# Side-chain changes in a minibinder against a TraR/DksA family regulator

The target is a TraR/DksA family transcriptional regulator from Bacteroidota.

Target sequence: MTIEEKKVLKSRLESKIKRTRVKIERMEEMTQPIGPENAIGRVSRMDAINNKSVMEAALRSSRKELDEMESAWRHIDNDPNFGKCERCHNEIPFKRLAVMPGSRYCVHCA

Starting binder sequence: SFRDALKRVIDRLEARLRANGGDDAELREAYDLAKTYRFRYKRGIASRDDGEDIIEYARSALQ

Computed backbone of the complex, before any changes:
């Protein structure tokens, strides 16, 4: 990985960590328990339950992504193996790291 | 134009995967990410910046 590529990744990591923290906080507010005040009718209650399930899945995914990015942030300057797939040890393509900077695996091992 | 750009990359990814039998892992990943993002964006749980990253990845995979 070049010095220029690492500089870009550090910038993207910092930005994406901040955005993901905000997104998680917002999603946590939106997954409040469904109560009488939030229900309008049987159909509306079913739609609310379905939206909560989707929101909870998105929240789990975002928390995992944040954990991976925070680990990448701690290691990007200190780990000579940063940017290599932890399973096959091949270089993870820069285009993949640029979008998913917390990635620890190439697309084939993920 | 953001929504138009997202629709275009999803359509192109779907067409390419259909043409090559779905055996390109990067195209498949870009498609899955874009579809998931679109679903979440419609529900207000995804940022525009995340979508721009997704479109960038999709365009790179389509080259």
């Amino acid at each position: 990985m070049t010095i220029e590529e690492k500089k870009v990744l550090k910038s993207r990591l910092e930005s994406k960590i901040k955005r993901t923290r905000v997104k998680i906080e917002r999603m946590e507010e939106m997954t409040q328990p469904i109560g009488p005040e939030n229900a309008i009718g049987r159909v509306s209650r079913m739609d609310a339950i379905n939206n909560k399930s989707v929101m909870e899945a998105a929240l789990r995914s975002s928390r995992k992504e944040l954990d991976e990015m925070e680990s990448a942030w701690r290691h990007i300057d200190n780990d000579p193996n940063f940017g290599k797939c932890e399973r096959c040890h091949n270089e993870i393509p820069f285009k993949r790291l640029a979008v998913m900077p917390g990635s620890r695996y190439c697309v084939h091992c993920a | 134009s953001f929504r138009d750009a997202l629709k275009r990359v999803i359509d192109r990814l779907e067409a390419r995967l259909r043409a090559n039998g779905g055996d390109d892992a990067e195209l498949r990943e870009a498609y899955d990410l874009a579809k998931t993002y679109r679903f979440r964006y419609k529900r207000g749980i995804a940022s525009r910046d995340d979508g721009e990253d997704i479109i960038e990845y999709a365009r790179s995979a389509l080259q």

All structures and binding effects described here come from computation rather than measurement.

## Helices 2 and 3 and the loop between them

The first variant, R43N+Y57W, is expected to weaken the complex greatly. In the starting binder, R43 on helix 2 only grazes target N51 and V54, whereas Y57 on helix 3 rests against target K95, R96, V99 and M100. The variant has no reliably modelled binding mode, so its contacts cannot be compared. Tryptophan may fit poorly where tyrosine sat, but the two substitutions cannot be separated.

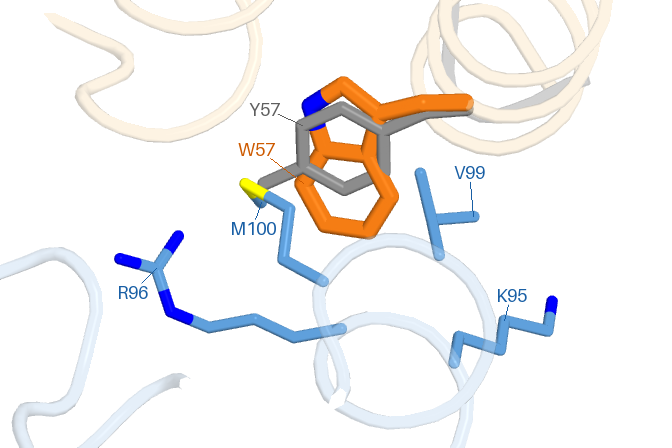
Y57W beside target K95, R96, V99 and M100, with the old side chain in gray, the new one in orange and target residues in blue. Only one of the repeated predictions is pictured each time, with dashes for its possible hydrogen bonds; some don't hold up in repeat predictions, and the text doesn't count them.

With E29K+R40W, both on helix 2, predicted affinity worsens. Binder E29 forms a salt bridge with target R96 and touches V107; lysine gives up both and lies against M100. W40 keeps the arginine's contact with target A58 and adds M27, but the binder shifts, and its D50 loses a salt bridge to target K23. The charge reversal near R96 is a plausible cause, although the bulky tryptophan may share responsibility.

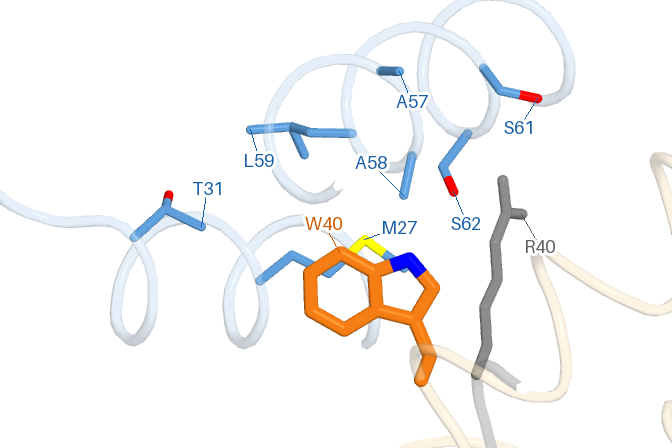
R40W among target residues including M27, A58, S61 and S62.

For R40F+I45L, the computed verdict is a gain. F40 extends the contact with target A58 to K23 and M27. In the loop after helix 2, L45 retains the isoleucine's contacts with target M30 and M55, releases V54, and reaches K23, R26 and M27. Methionines and the hydrocarbon stems of lysine and arginine make good partners for nonpolar side chains, and covering them seems to outweigh a reshuffling of the salt bridges on binder helix 3. Both substitutions are carried forward in the best design so far.

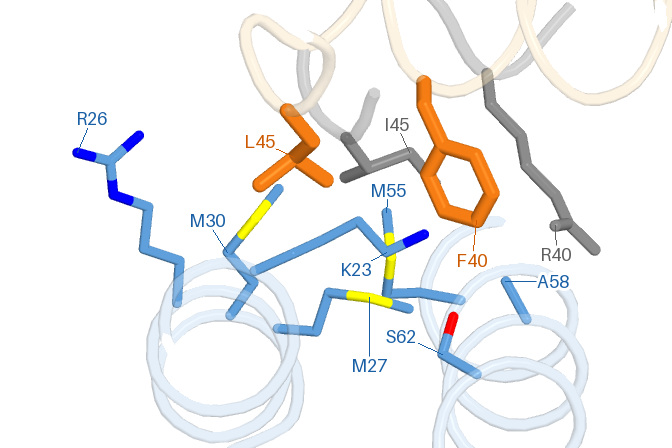
I45L and R40F with target K23, R26, M27, M30, M55 and A58.

A25I+L45M+Y57E is predicted to give a much weaker complex, and no dependable pose emerges. The substitutions enlarge the helix 2 alanine that meets target V107, make the loop side chain more flexible, and replace the ring at position 57 with an acid. Glutamate might seem suited to target K95 and R96, but it offers little to the nonpolar V99. Any of the three could be responsible.

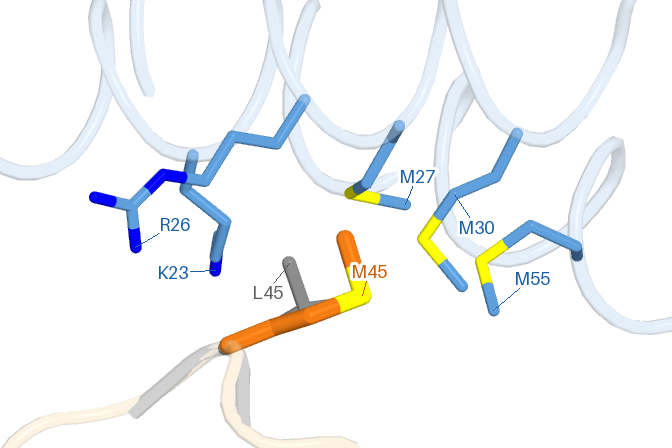
L45M, overlaid on the earlier design's pose, near target K23, R26, M27, M30 and M55.

Modelled affinity also falls sharply with L33G+F40M+Y57F, which cannot be placed on the target with confidence. Glycine removes the helix 2 side chain that touches target M100 and tends to destabilize helices. Methionine replaces the rigid ring against target K23, M27 and A58, while F57 lacks the tyrosine hydroxyl. The result therefore does not establish whether that hydroxyl matters.

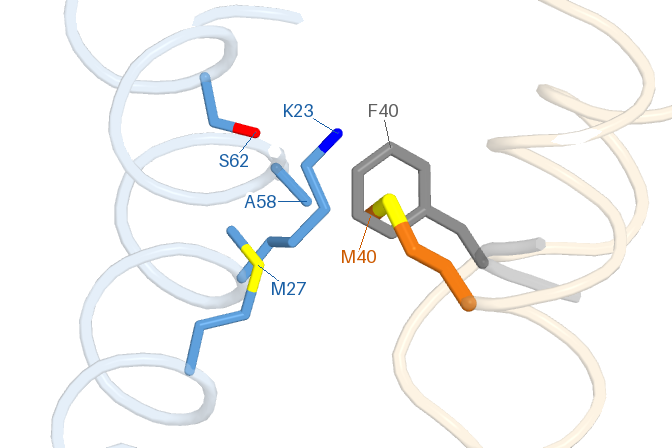
F40M beside target K23, M27, A58 and S62.

L33K+L45I is computed to be a large loss. Binder K33 still touches target M100, but brings a charge to a nonpolar partner. I45 keeps most of the leucine's contacts but misses target R26, and binder F40 trades target K23 for M55. Isoleucine branches closer to the backbone and may fill this site less well, although such modest contact changes do not fully explain the size of the loss.

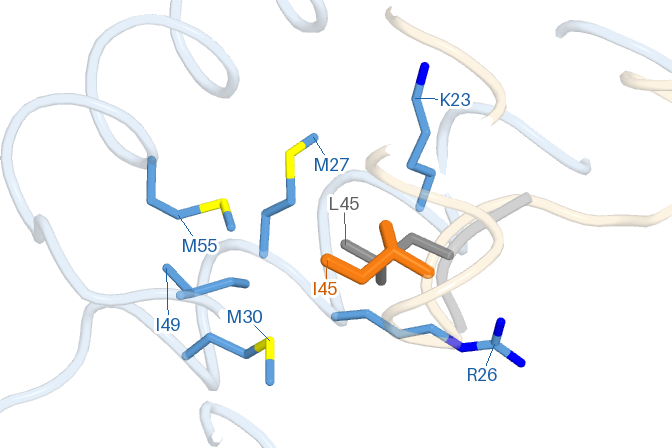
L45I near target K23, R26, M27, M30 and M55.

## Acidic and aromatic side chains

E29D+L33Y+R43E is expected to leave the complex about as stable as that of the best design so far. The shorter D29 preserves the salt bridge to target R96 and the contact with V107, while losing M100. Y33 keeps the leucine's contact with M100, extends to target V99 and hydrogen-bonds to its backbone. Binder position 43, which only brushed target M55, now has no lasting contact. The substitutions may each be tolerated or may offset one another, and none is adopted here.

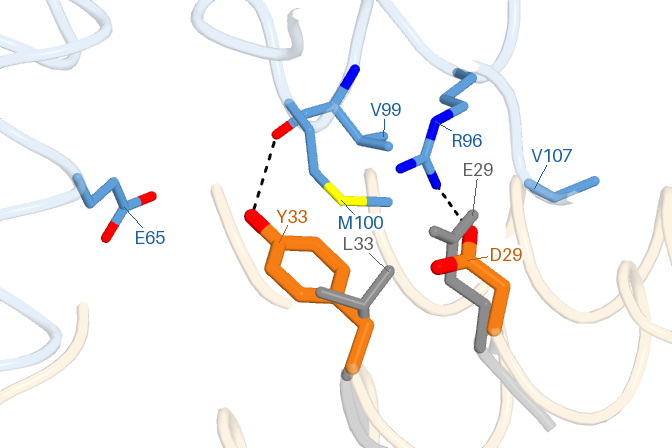
E29D and L33Y with target E65, R96, V99, M100 and V107.

Predicted affinity drops steeply with D50Y+Y57L, and the binding mode becomes uncertain. On helix 3, binder D50 pairs with target K16 and R19, salt bridges that tyrosine cannot form. Leucine at position 57 offers a smaller surface than the ring to target K95, R96 and V99. Two separate attachments of this helix are thus altered at once.

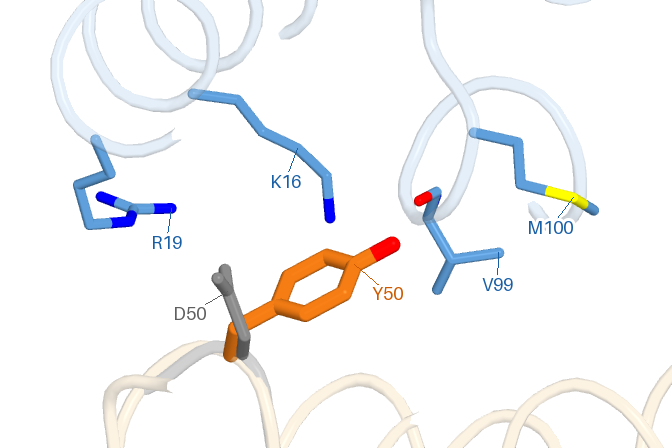
D50Y, superposed on the earlier design's pose, with target K16, R19, V99 and M100.

The prediction for E29R+F39L is a heavy loss, again without a trustworthy pose. Arginine puts a positive charge where the binder's acid paired with target R96, and leucine shrinks the helix 2 side chain that covers target V54, M55 and A58. Repulsion would fit the earlier E29K result, but neither charge reversal is tested alone.

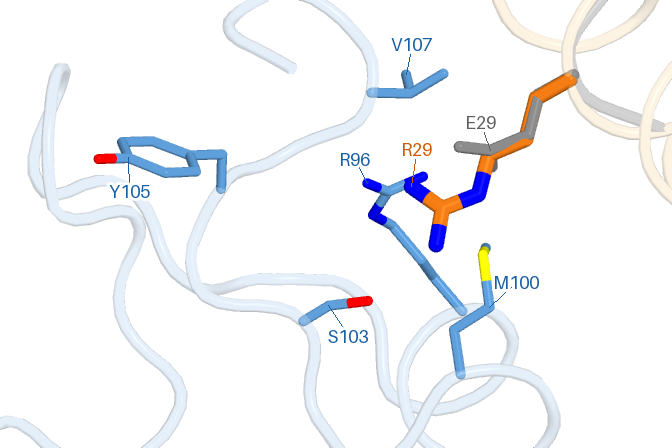
E29R, laid onto the earlier design's pose, near target R96, M100, Y105 and V107.

E29Y+L45I is expected to weaken the complex severely. Binder Y29 stays against target R96 and V107 but cannot form the salt bridge, suggesting that contact alone does not replace charge pairing. As before, I45 misses target R26 and binder F39 loses target A58. This recurring pattern points toward leucine as the better shape, though the cost of each substitution is unknown.

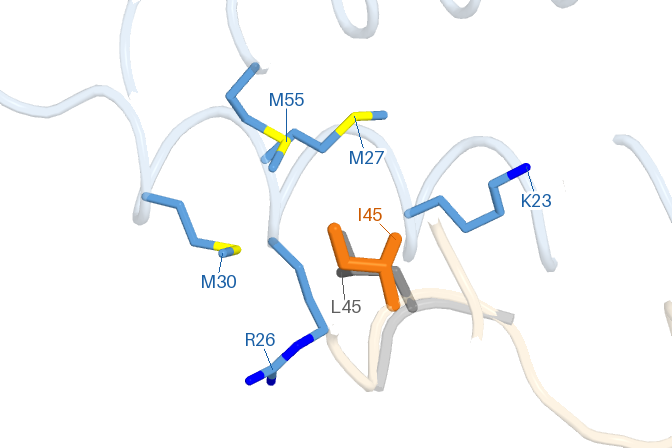
L45I against target K23, R26, M27, M30 and M55.

## The start of helix 2 and its neighbours

With E26G+Y57M, computed affinity is far lower and no convincing complex is found. Binder E26, early in helix 2, forms a salt bridge with target K95, which also lies against Y57. Glycine removes the acid and methionine removes the ring, so the variant may undermine the hold on K95 from both sides.

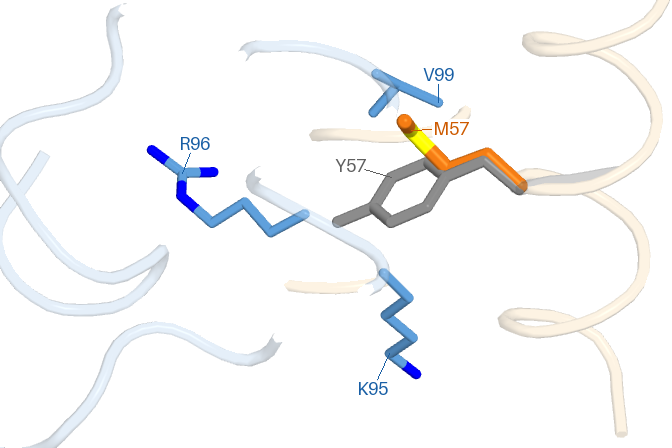
Y57M, placed on the earlier design's pose, beside target K95, R96 and V99.

A25G+E26H comes out as a predicted loss. Without the alanine methyl group, binder position 25 hardly reaches target V107. H26 makes only glancing contact with the same valine and forms no salt bridge to target K95. The hydrogen bond from binder S60 to K95 also disappears, suggesting that this whole edge loosens.

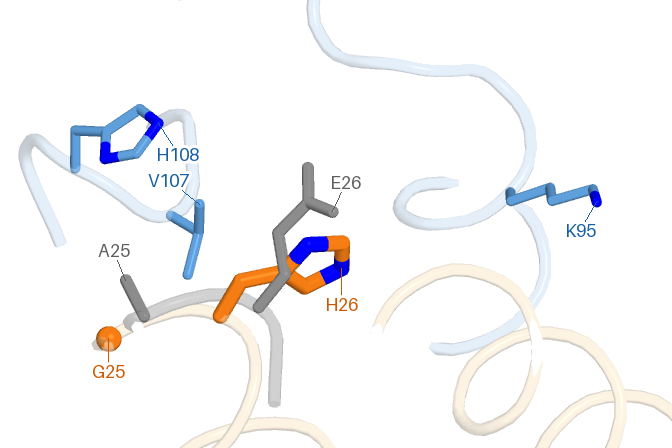
A25G and E26H near target K95, V107 and H108.

E26R+L33Y is likewise expected to weaken the complex. Y33 touches target V99 and M100, this time hydrogen-bonding to target E65. R26, however, forfeits the salt bridge to target K95, and binder S60 and A25 lose their contacts with K95 and V107, respectively. Because L33Y also appears in the neutral variant, suspicion falls mainly on the charge reversal.

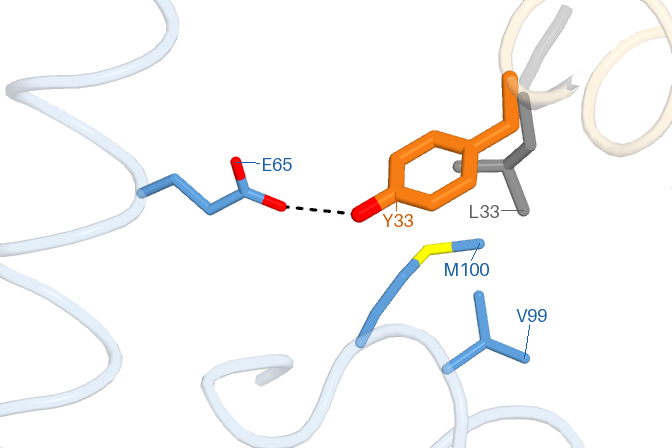
L33Y with target E65, V99 and M100.

## The body of helix 2 and the adjoining surfaces

Modelled affinity declines with L33K+F39V+F40Q. Binder K33 still meets target M100, but V39 makes no steady contact where phenylalanine covered target V54, M55 and A58, and Q40 retains only A58. The binder shifts: its R43 gains a hydrogen bond to target N51, while its L45 leaves target K23 and R26. The new polar contact apparently cannot compensate for the lost nonpolar coverage.

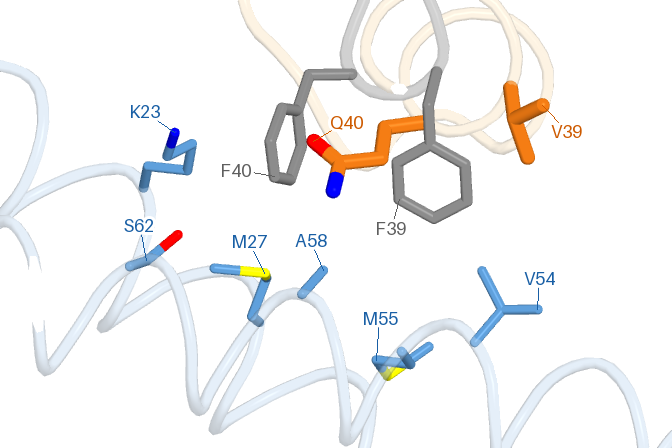
F40Q and F39V with target K23, M27, V54, M55 and A58.

For F40W+L45F+S47R, the computed verdict is a loss. W40 exchanges target K23 and M27 for M55 while keeping A58, and F45 loses target K23 and R26. In the binder loop, S47 only skims target R19, whereas R47 lies against it and brings like charges together. Both repulsion and a poorer fit of the enlarged side chains are plausible.

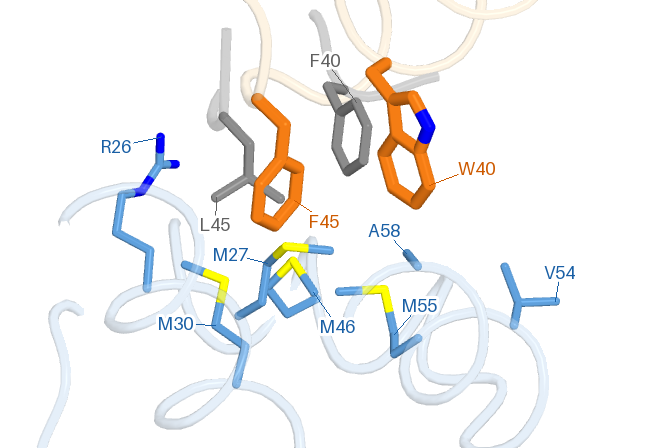
L45F and F40W near target R26, M27, M30, M55 and A58.

D23L+E29D+T36K is expected to strengthen the complex. Binder position 23, in the loop before helix 2, has no persistent target contact before or after. D29 loses target M100 but keeps V107 and the salt bridge to R96. Where T36 on helix 2 made no lasting contact, the longer lysine forms a hydrogen bond to target S61 and a salt bridge with E65. These new interactions are the likeliest source of the gain, although T36K is not isolated. All three substitutions enter the best design so far.

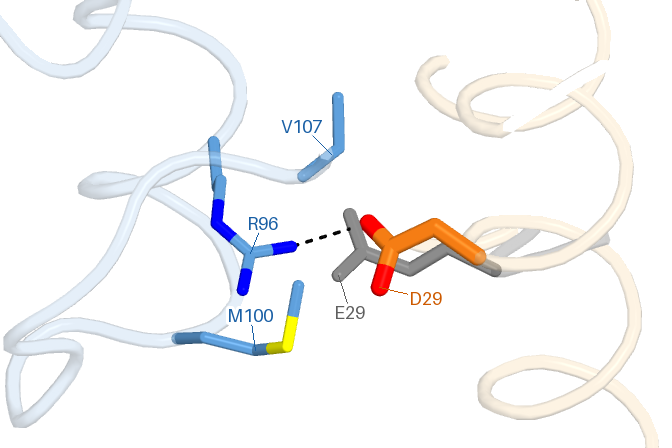
E29D beside target R96, M100 and V107.

With D53A+Y57W, predicted affinity worsens greatly. On helix 3, alanine abolishes the salt bridge from binder D53 to target R12. W57 remains against target V99 and M100 but loses K95 and R96, so the larger ring reaches less of the site. Both changes probably contribute.

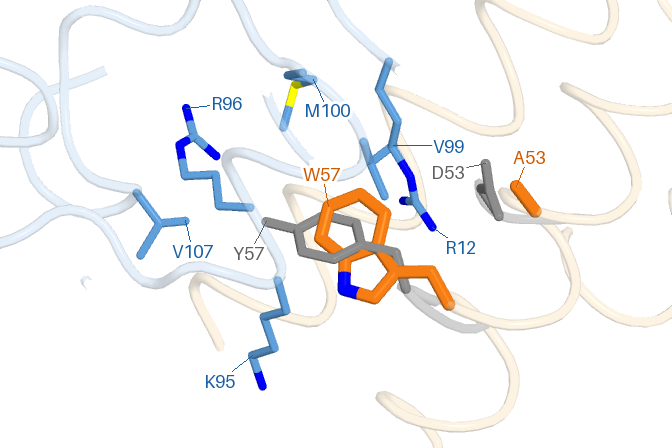
Y57W and D53A with target R12, K95, R96, V99 and M100.

## What the target wants from a binder

The best design overall carries D23L+E29D+T36K+R40F+I45L. It has a confidently modelled interface and is predicted to bind far better than the starting design.

Final binder sequence: SFRDALKRVIDRLEARLRANGGLDAELRDAYDLAKKYRFFYKRGLASRDDGEDIIEYARSALQ

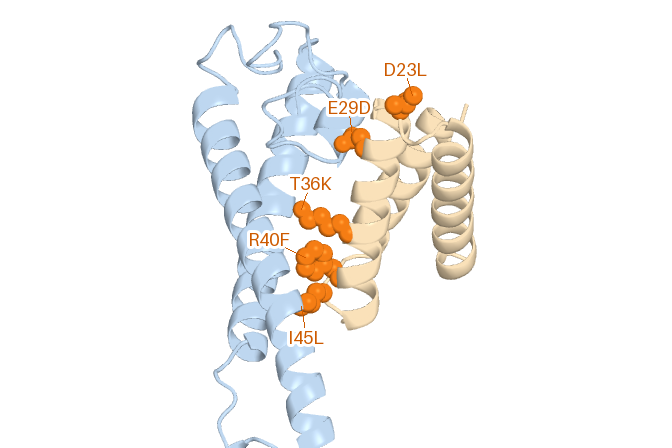
The final complex, with the target in pale blue, the binder in pale orange and side chains that differ from the start as orange spheres.

The predictions favor a nonpolar cluster of binder F39, F40 and L45 over target K23, R26, M27, M30, V54, M55 and A58. Shape appears to matter, since neither smaller nor larger replacements for these residues appear in an improved variant. At the other patch, they favor binder Y57 against target K95, R96, V99 and M100, supported by leucine, or possibly tyrosine, at 33 and alanine at 25 beside target V107. Every variant replacing Y57 is predicted to bind much more weakly, though each carries other substitutions.

Around these patches, the predictions favor complementary charges: binder acids at 29 for target R96, at 50 for K16 and R19, and at 53 for R12, with lysine at 36 for target S61 and E65. Binder E26 also seems worth keeping, although its salt bridge to target K95 is not among the final modelled contacts. The predictions argue against positive charges at binder positions 26, 29, 33 and 47, and against glycine at the contacting positions of helix 2. Because every variant combines substitutions, these preferences remain inferences.